Designing a minibinder for 5-carboxymethyl-2-hydroxymuconate delta isomerase

The target is 5-carboxymethyl-2-hydroxymuconate delta isomerase: MPHLHMEYTANLAGLKADVALLRLNNALVASGQFAAESDIKSRAVKLETFRVGTGMGERGFVHVKLALLSGRSPEIKKQLADSLLAVVQELGPWPADVSVQLCVEILDIDRGPYAKALIGN

The starting binder: NSAFFRRYRRVRRIFDAYDALSEAAGEVAEEEGTEESKARLQSLLRLRNEPFKIIEAMQKEYYQ

Backbone model:
Amino acid sequence: MPHLHMEYTANLAGLKADVALLRLNNALVASGQFAAESDIKSRAVKLETFRVGTGMGERGFVHVKLALLSGRSPEIKKQLADSLLAVVQELGPWPADVSVQLCVEILDIDRGPYAKALIGN
Amino acid sequence: NSAFFRRYRRVRRIFDAYDALSEAAGEVAEEEGTEESKARLQSLLRLRNEPFKIIEAMQKEYYQ
Repeated sequence: MPHLHMEYTANLAGLKADVALLRLNNALVASGQFAAESDIKSRAVKLETFRVGTGMGERGFVHVKLALLSGRSPEIKKQLADSLLAVVQELGPWPADVSVQLCVEILDIDRGPYAKALIGN
Repeated sequence: NSAFFRRYRRVRRIFDAYDALSEAAGEVAEEEGTEESKARLQSLLRLRNEPFKIIEAMQKEYYQ
């Protein structure tokens, strides 16, 4: 089922990670690709130690990974990636003095060995 | 989370509908993929869209 990871560099002062995760999860619900909305699990990590290339300028990035069970077409995965990227682009305001790269990656989970259990309720 | 729900508690039936439709869609999605079960799944997701849009709008207002 879908696992979303957002890693972002610590120099992006306007980024509210908890709101970002909610909006990213909502984009996944809106896609119609995930029937049980509670299956969508997202997390964010602020990167205190990072580097973008070898240059001297102030640089940063947001990297979203969406891991989902295999079997979806490349076209559906592209649509998911584009939808998530659009959400990230709107999360500004972005620092005026930082060159920020926004990236989304779709990863397949091997369907056969995937294991899950529910505890409680 | 709980602050959000306290602020919007009088629309609790909308949240309940969203949760119920999501649970039903999840159960149908675990069935074998007959044409009938796929059609039922799509119907449930379409019905869920109405409470979803209302909830999304409330979240945007709250977190603006």

All structures and binding outcomes described here come from computation, and none has been measured.

Q: What happens when the binder's first helix takes Y18I and S22K together?

A: Predicted binding is reduced, so the starting binder remains the working design. Its Y18 lies against target V29 and E37, and its S22 also meets E37. The variant cannot be placed reliably. Lysine could in principle pair with the glutamate, but any such gain may be outweighed by its bulk or the loss of the aromatic ring.

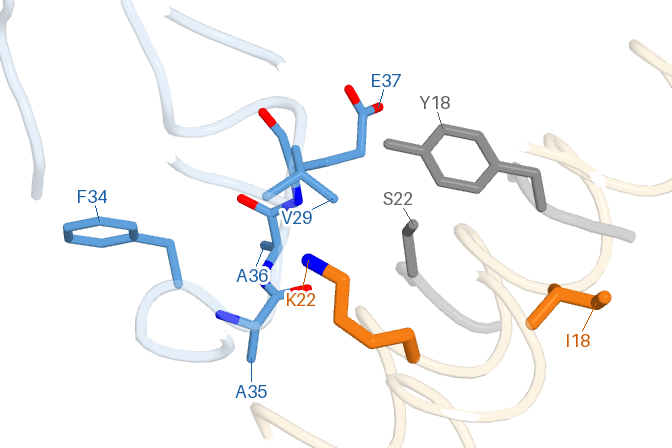
Y18I and S22K laid onto the earlier pose near target V29 and E37, with old side chains gray, new ones orange and target residues blue. These views use one predicted model apiece and draw its polar contacts as dashes; the discussion ignores those that don't recur across predictions.

Q: How do F52Y and E56H fare on the second helix?

A: Computed binding goes down sharply. Binder F52 covers target N26, V29 and A30, while binder E56 only grazes N26. No dependable pose emerges for the variant. A hydroxyl may be unwelcome on this largely nonpolar patch, though the histidine could also contribute.

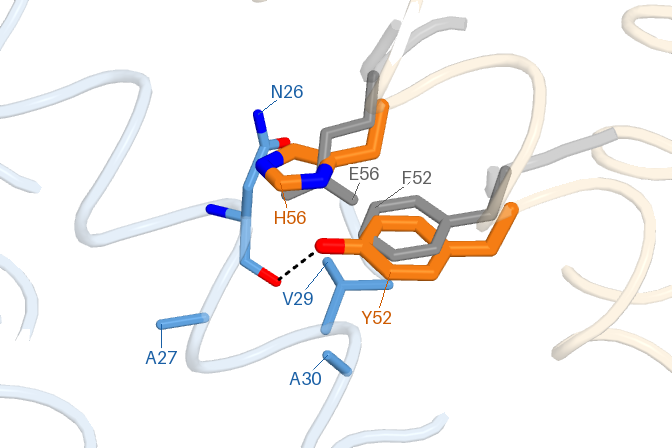
F52Y and E56H with target N26, A27, V29 and A30.

Q: What does F52L do on its own?

A: It is predicted to boost binding, and it joins the working design. Leucine meets target N26, V29 and A30 just as phenylalanine does. In addition, binder R48 now rests against target V29, and binder N49 hydrogen bonds to the backbone of target A30. The smaller hydrophobic side chain plausibly lets its neighbors settle closer to the target helix.

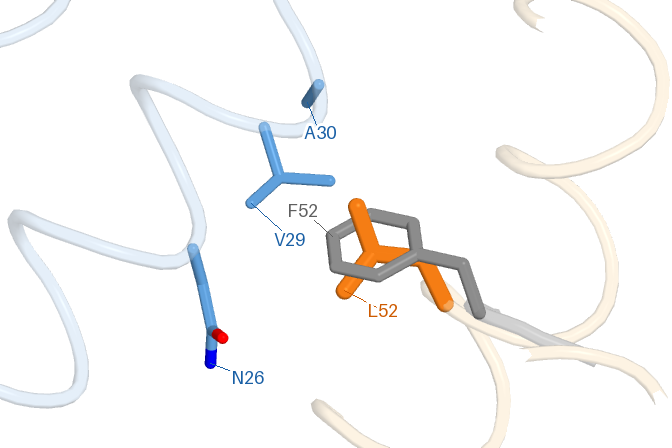
F52L with target N26, V29 and A30.

Q: What comes of pairing R48K with E56W?

A: The variant ranks far lower than the working design. Binder R48 hydrogen bonds to the backbone of target loop residues F34 and A35, and binder E56 leans on target N26. Lysine keeps the charge but lacks arginine's branched array of hydrogen bond donors, and tryptophan adds considerable bulk. Either could explain why the variant finds no convincing placement.

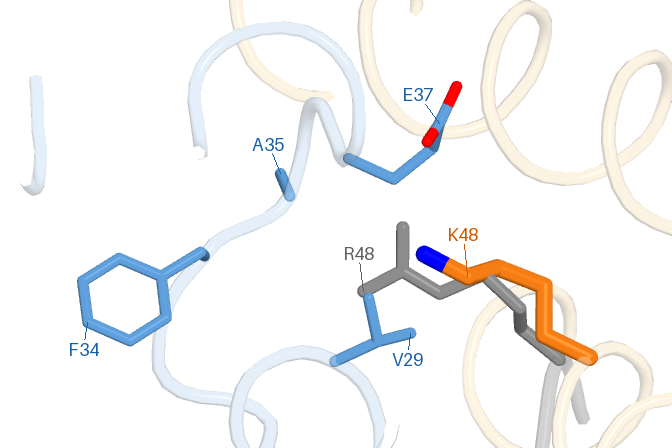
R48K with target V29, F34, A35 and E37.

Q: How does the single change L41Q turn out?

A: It is computed to be strongly unfavorable. Binder L41, early in the second helix, only brushes target A35, yet with glutamine the modelled complex becomes uncertain. So faint a contact does not explain the drop. The leucine may instead help hold the binder's helices together.

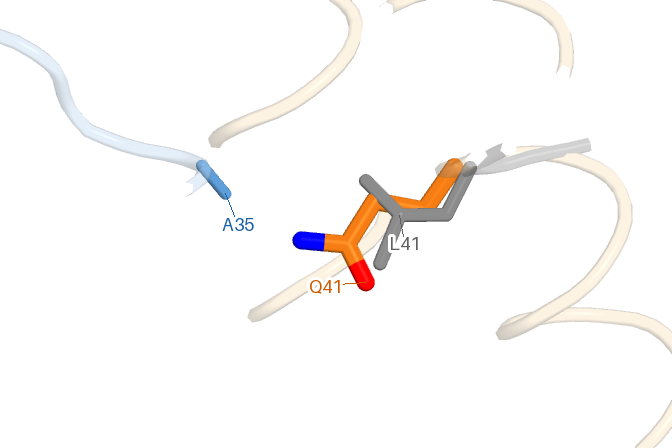
L41Q laid onto the earlier pose beside target A35.

Q: What if L52F restores the original ring, alongside Y63F?

A: Predicted binding is reduced. Binder F63 touches target V19 and L22 as the tyrosine does, and binder F52 covers its former patch. However, binder R48 loses its contact with target V29, N49 its bond to target A30, and E56 its contact with target N26. This looks like the gain from F52L being undone, although an effect of Y63F cannot be excluded.

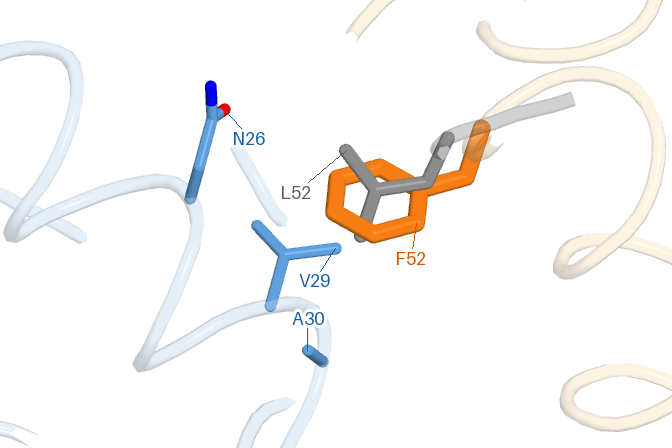
L52F with target N26, V29 and A30.

Q: And L52Y, with nothing else changed?

A: Computed binding falls steeply. The fit of binder L52 against target N26, V29 and A30 gives way to an unreliable pose. Here tyrosine alone is enough to cause the loss, probably because it brings both a large ring and a polar group to a close, mostly nonpolar contact.

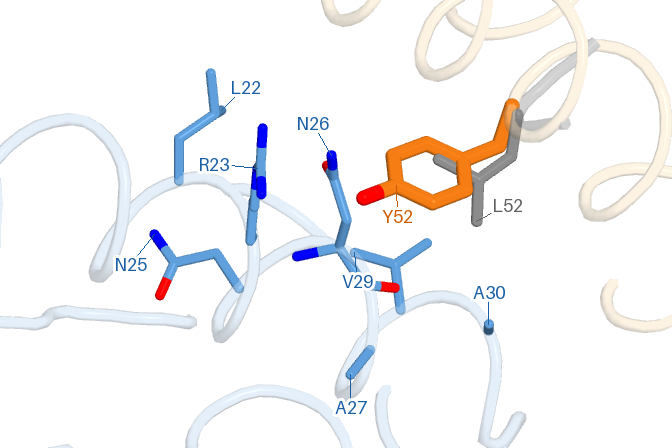
L52Y laid onto the earlier pose among target residues including N26, V29 and A30.

Q: How does the combination of R48M and L52D compare?

A: It ranks far lower. Methionine cannot make the side-chain hydrogen bonds that link binder R48 to target F34 and A35, and aspartate would put a charge where binder L52 meets target V29 and A30. Both are plausible causes, but the variant has no trustworthy pose and the two effects are not separated.

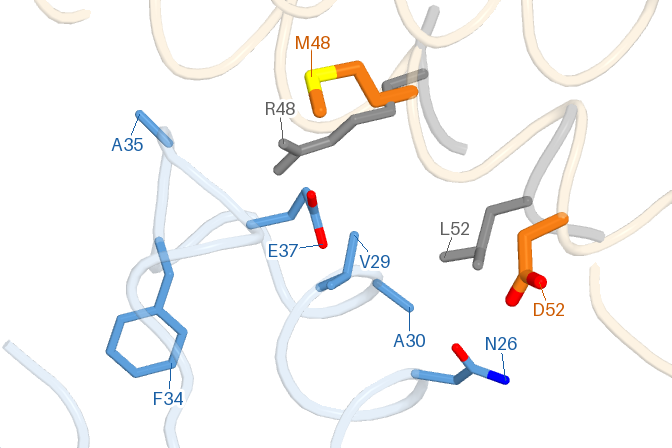
R48M and L52D laid onto the earlier pose near target N26, V29, A30, F34 and A35.

Q: What is the effect of two tryptophans, G26W and R48W?

A: They are predicted to diminish binding greatly. Binder G26, on the first helix, skims target A35, so a large ring there may crowd the target loop. Replacing binder R48 also removes the group that bonds to that loop's backbone. Where the variant would sit is unclear.

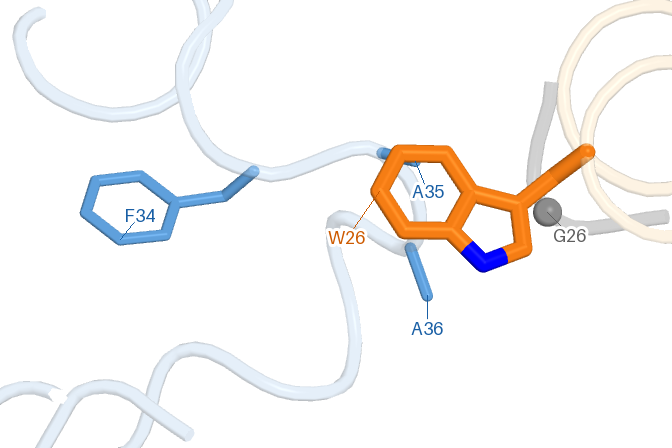
G26W laid onto the earlier pose near target F34, A35 and A36.

Q: What do A17R and P51A do, one on each helix?

A: Predicted binding is greatly improved, and both enter the working design. Neither position touches the target steadily, before or after, but the first helix engages differently. Binder R12 gains a salt bridge with target E37, and binder F15 takes over from Y18 against target V29 and E37, while binder A25 leaves target A35.

Proline lacks the backbone hydrogen that a regular helix needs, so removing it may reshape the second helix and let the pair sit differently. That is an inference, since neither change is tested alone.

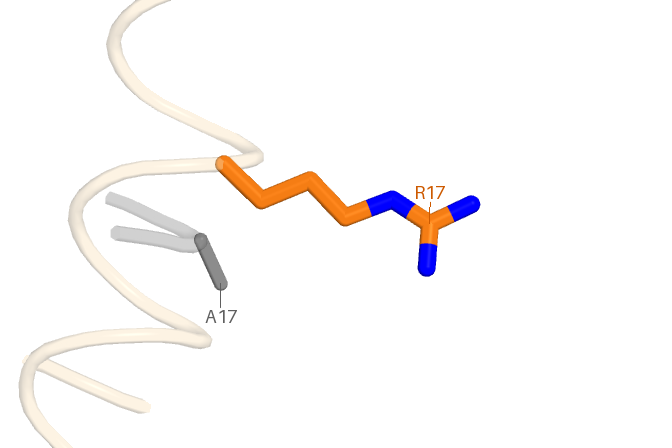
A17R with the old binder laid onto the new pose and no target residue near enough to draw.

Q: How does this working design respond to F15K and L45F?

A: Computed binding goes down. Binder F45 extends the leucine's contact with target G32 to F34 and A35, but binder K15 hardly reaches target V29 and no longer lies against E37. Binder R12 loses its salt bridge, and binder D19 loses both a contact with target A36 and a hydrogen bond to the backbone of target E37. The wider loop contact apparently cannot offset the losses along the first helix.

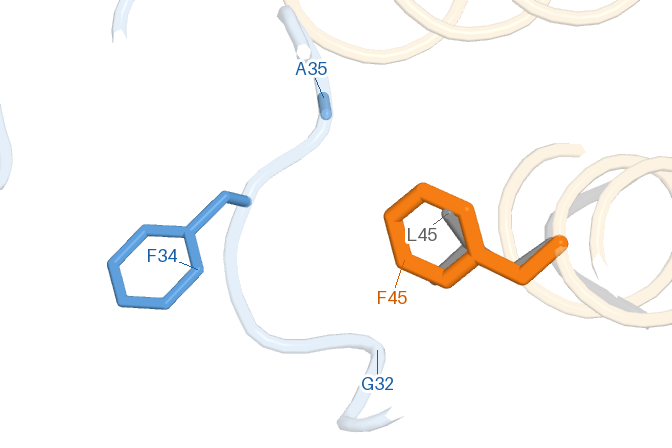
L45F with target G32, F34 and A35.

Q: What about a smaller side chain at position 52, with L52V?

A: Predicted binding is much reduced. Valine keeps the contact with target V29 but gives up N26 and A30. Binder E56 also parts from target N26, and binder D19 from target A36. Valine seems too short to span the patch, which suggests that leucine's advantage over phenylalanine lies in its intermediate size.

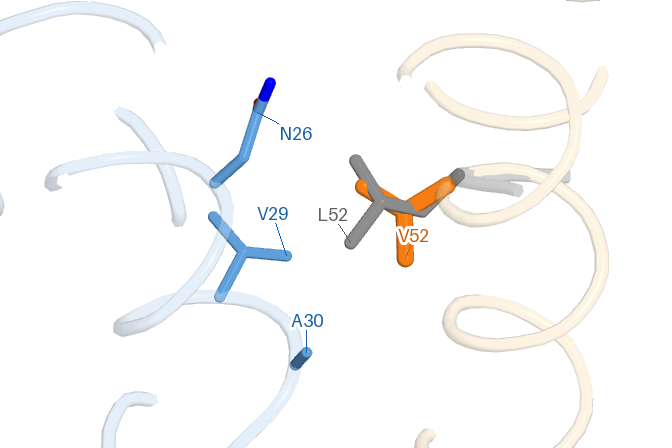
L52V with target N26, V29 and A30.

Q: Where does a variant with D19P and K60E rank?

A: It ranks far lower. Binder D19 nestles against target A36 and E37 and bonds to the E37 backbone, whereas binder K60 is only just in reach of target R23. The variant yields no settled pose. Proline would remove that hydrogen bond and could bend the first helix, perhaps overwhelming any attraction between the new glutamate and target R23.

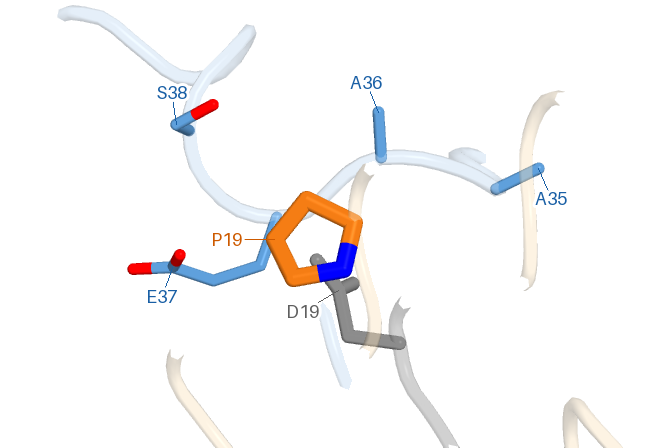
D19P laid onto the earlier pose near target A35, A36, E37 and S38.

Q: What follows from E23I on the first helix?

A: The change is computed to be unfavorable. Isoleucine still touches target A36, but the hydrogen bond between the backbones of binder residue 23 and target A35 disappears, as does the contact of binder D19 with A36. Because isoleucine branches close to the main chain, it may nudge the two backbones out of alignment.

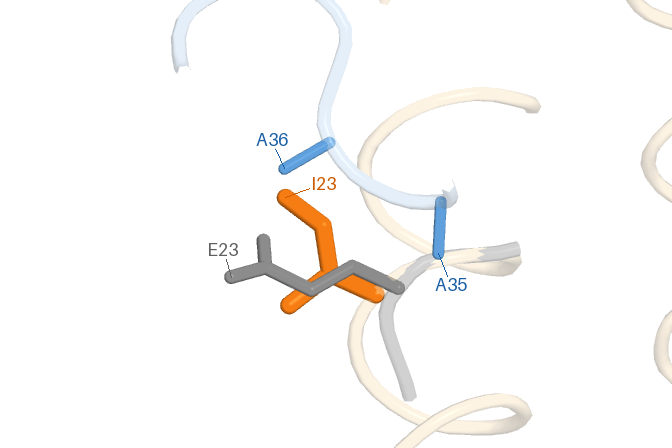
E23I with target A35 and A36.

Q: What does exchanging phenylalanine for leucine do in F15L?

A: It is predicted to diminish binding severely. Binder F15 lies against target V29 and E37, while leucine makes no lasting target contact. Binder D16 also ends up near the similarly charged target E37. Unlike position 52, this site appears to need the reach and breadth of the ring.

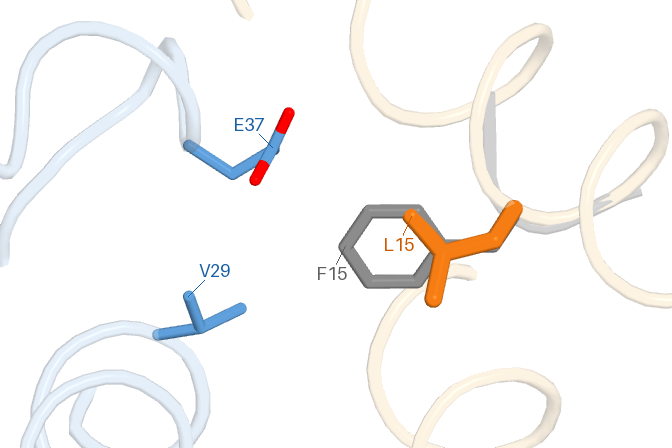
F15L with target V29 and E37.

Q: How does the shorter acid in E23D perform?

A: Predicted binding is essentially unchanged, and the working design keeps E23. Aspartate preserves both the backbone hydrogen bond to target A35 and the contact with target A36. Taken with E23I, this suggests that backbone alignment matters more here than side-chain length.

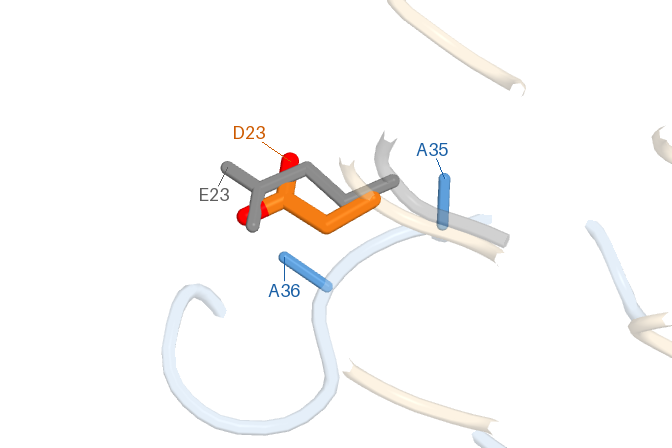
E23D with target A35 and A36.

Q: What happens when E23D is combined with L52V?

A: Computed binding goes down by a wide margin. Binder D23 holds its loop contacts, but binder V52 again reaches only target V29. Binder E56 loses target N26, and binder K60 comes near the positive charge of target R23. Given how each change behaves alone, valine is the likely cause.

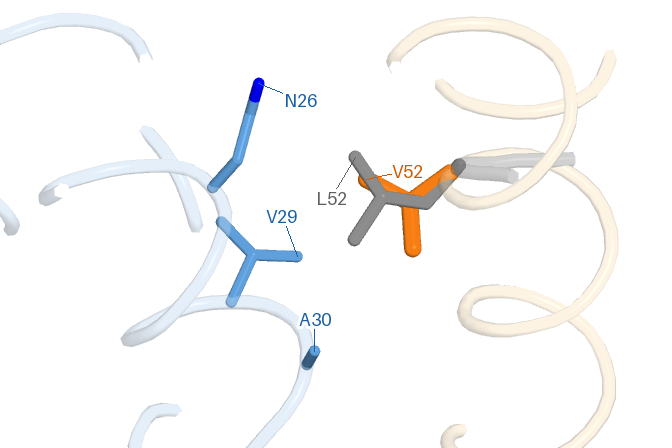
L52V beside target N26, V29 and A30.

Q: What results from the charge changes D19K and Y63D?

A: The pair is computed to be highly unfavorable. Binder D19 sits near the negative charge of target E37, so lysine might seem a natural partner, but it would sacrifice the aspartate's bond to the target backbone. Binder Y63 covers hydrophobic target V19 and L22, a poor setting for an acid. With no credible pose for the variant, either change could be responsible.

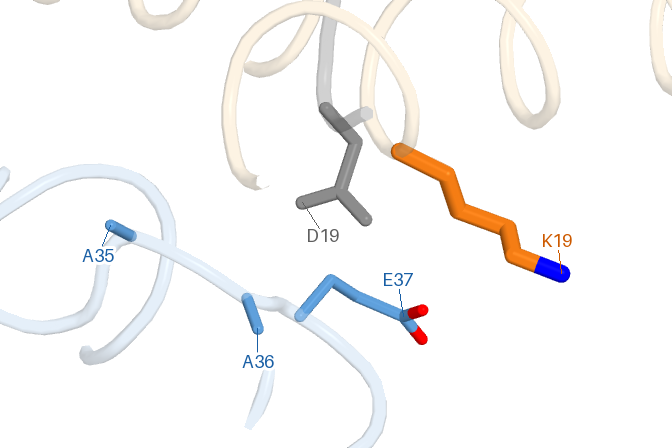
D19K laid onto the earlier pose near target A35, A36 and E37.

The best design overall carries A17R, P51A and F52L, and its predicted binding is far better than that of the starting binder: NSAFFRRYRRVRRIFDRYDALSEAAGEVAEEEGTEESKARLQSLLRLRNEALKIIEAMQKEYYQ

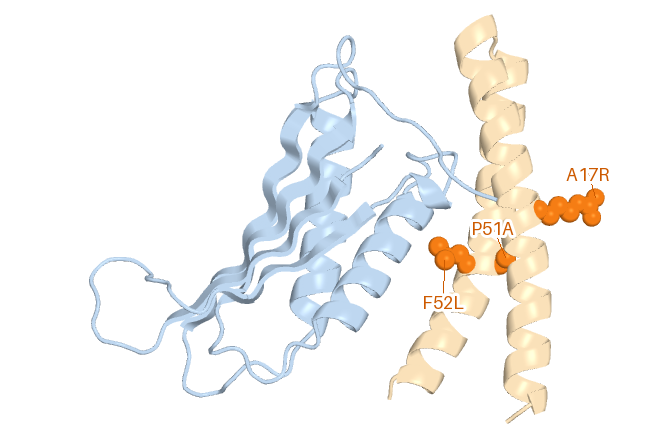
The whole final complex, with the target pale blue, the binder pale orange and the side chains changed by A17R, P51A and F52L as orange spheres.

The predictions favor a binder that covers the target's helical face from V19 to A30 and hydrogen bonds to the backbone in and around the adjoining loop. On the binder's second helix, leucine is the best residue tried at position 52, where it spans target N26, V29 and A30. Binder R48 bonds to the backbone of target V29, F34 and A35, and binder Y63 offers a ring to target V19 and L22, though neither is tested alone. Binder N49 and Q59 supply amides that bond to target A30 and N26 respectively, with binder L45 and E56 adding contact nearby.

On the first helix, the favored arrangement has an aromatic F15 against target V29 and E37, a positive R12 paired with target E37, and D19 bonded to that residue's backbone despite their like charges. Either acid serves at binder position 23. Away from the interface, the predictions favor keeping binder R17 and A51 together. They argue against aromatic, short or charged side chains at binder position 52, leucine at 15, isoleucine at 23 and glutamine at 41, and, less certainly, against replacing R48 or placing proline within either helix.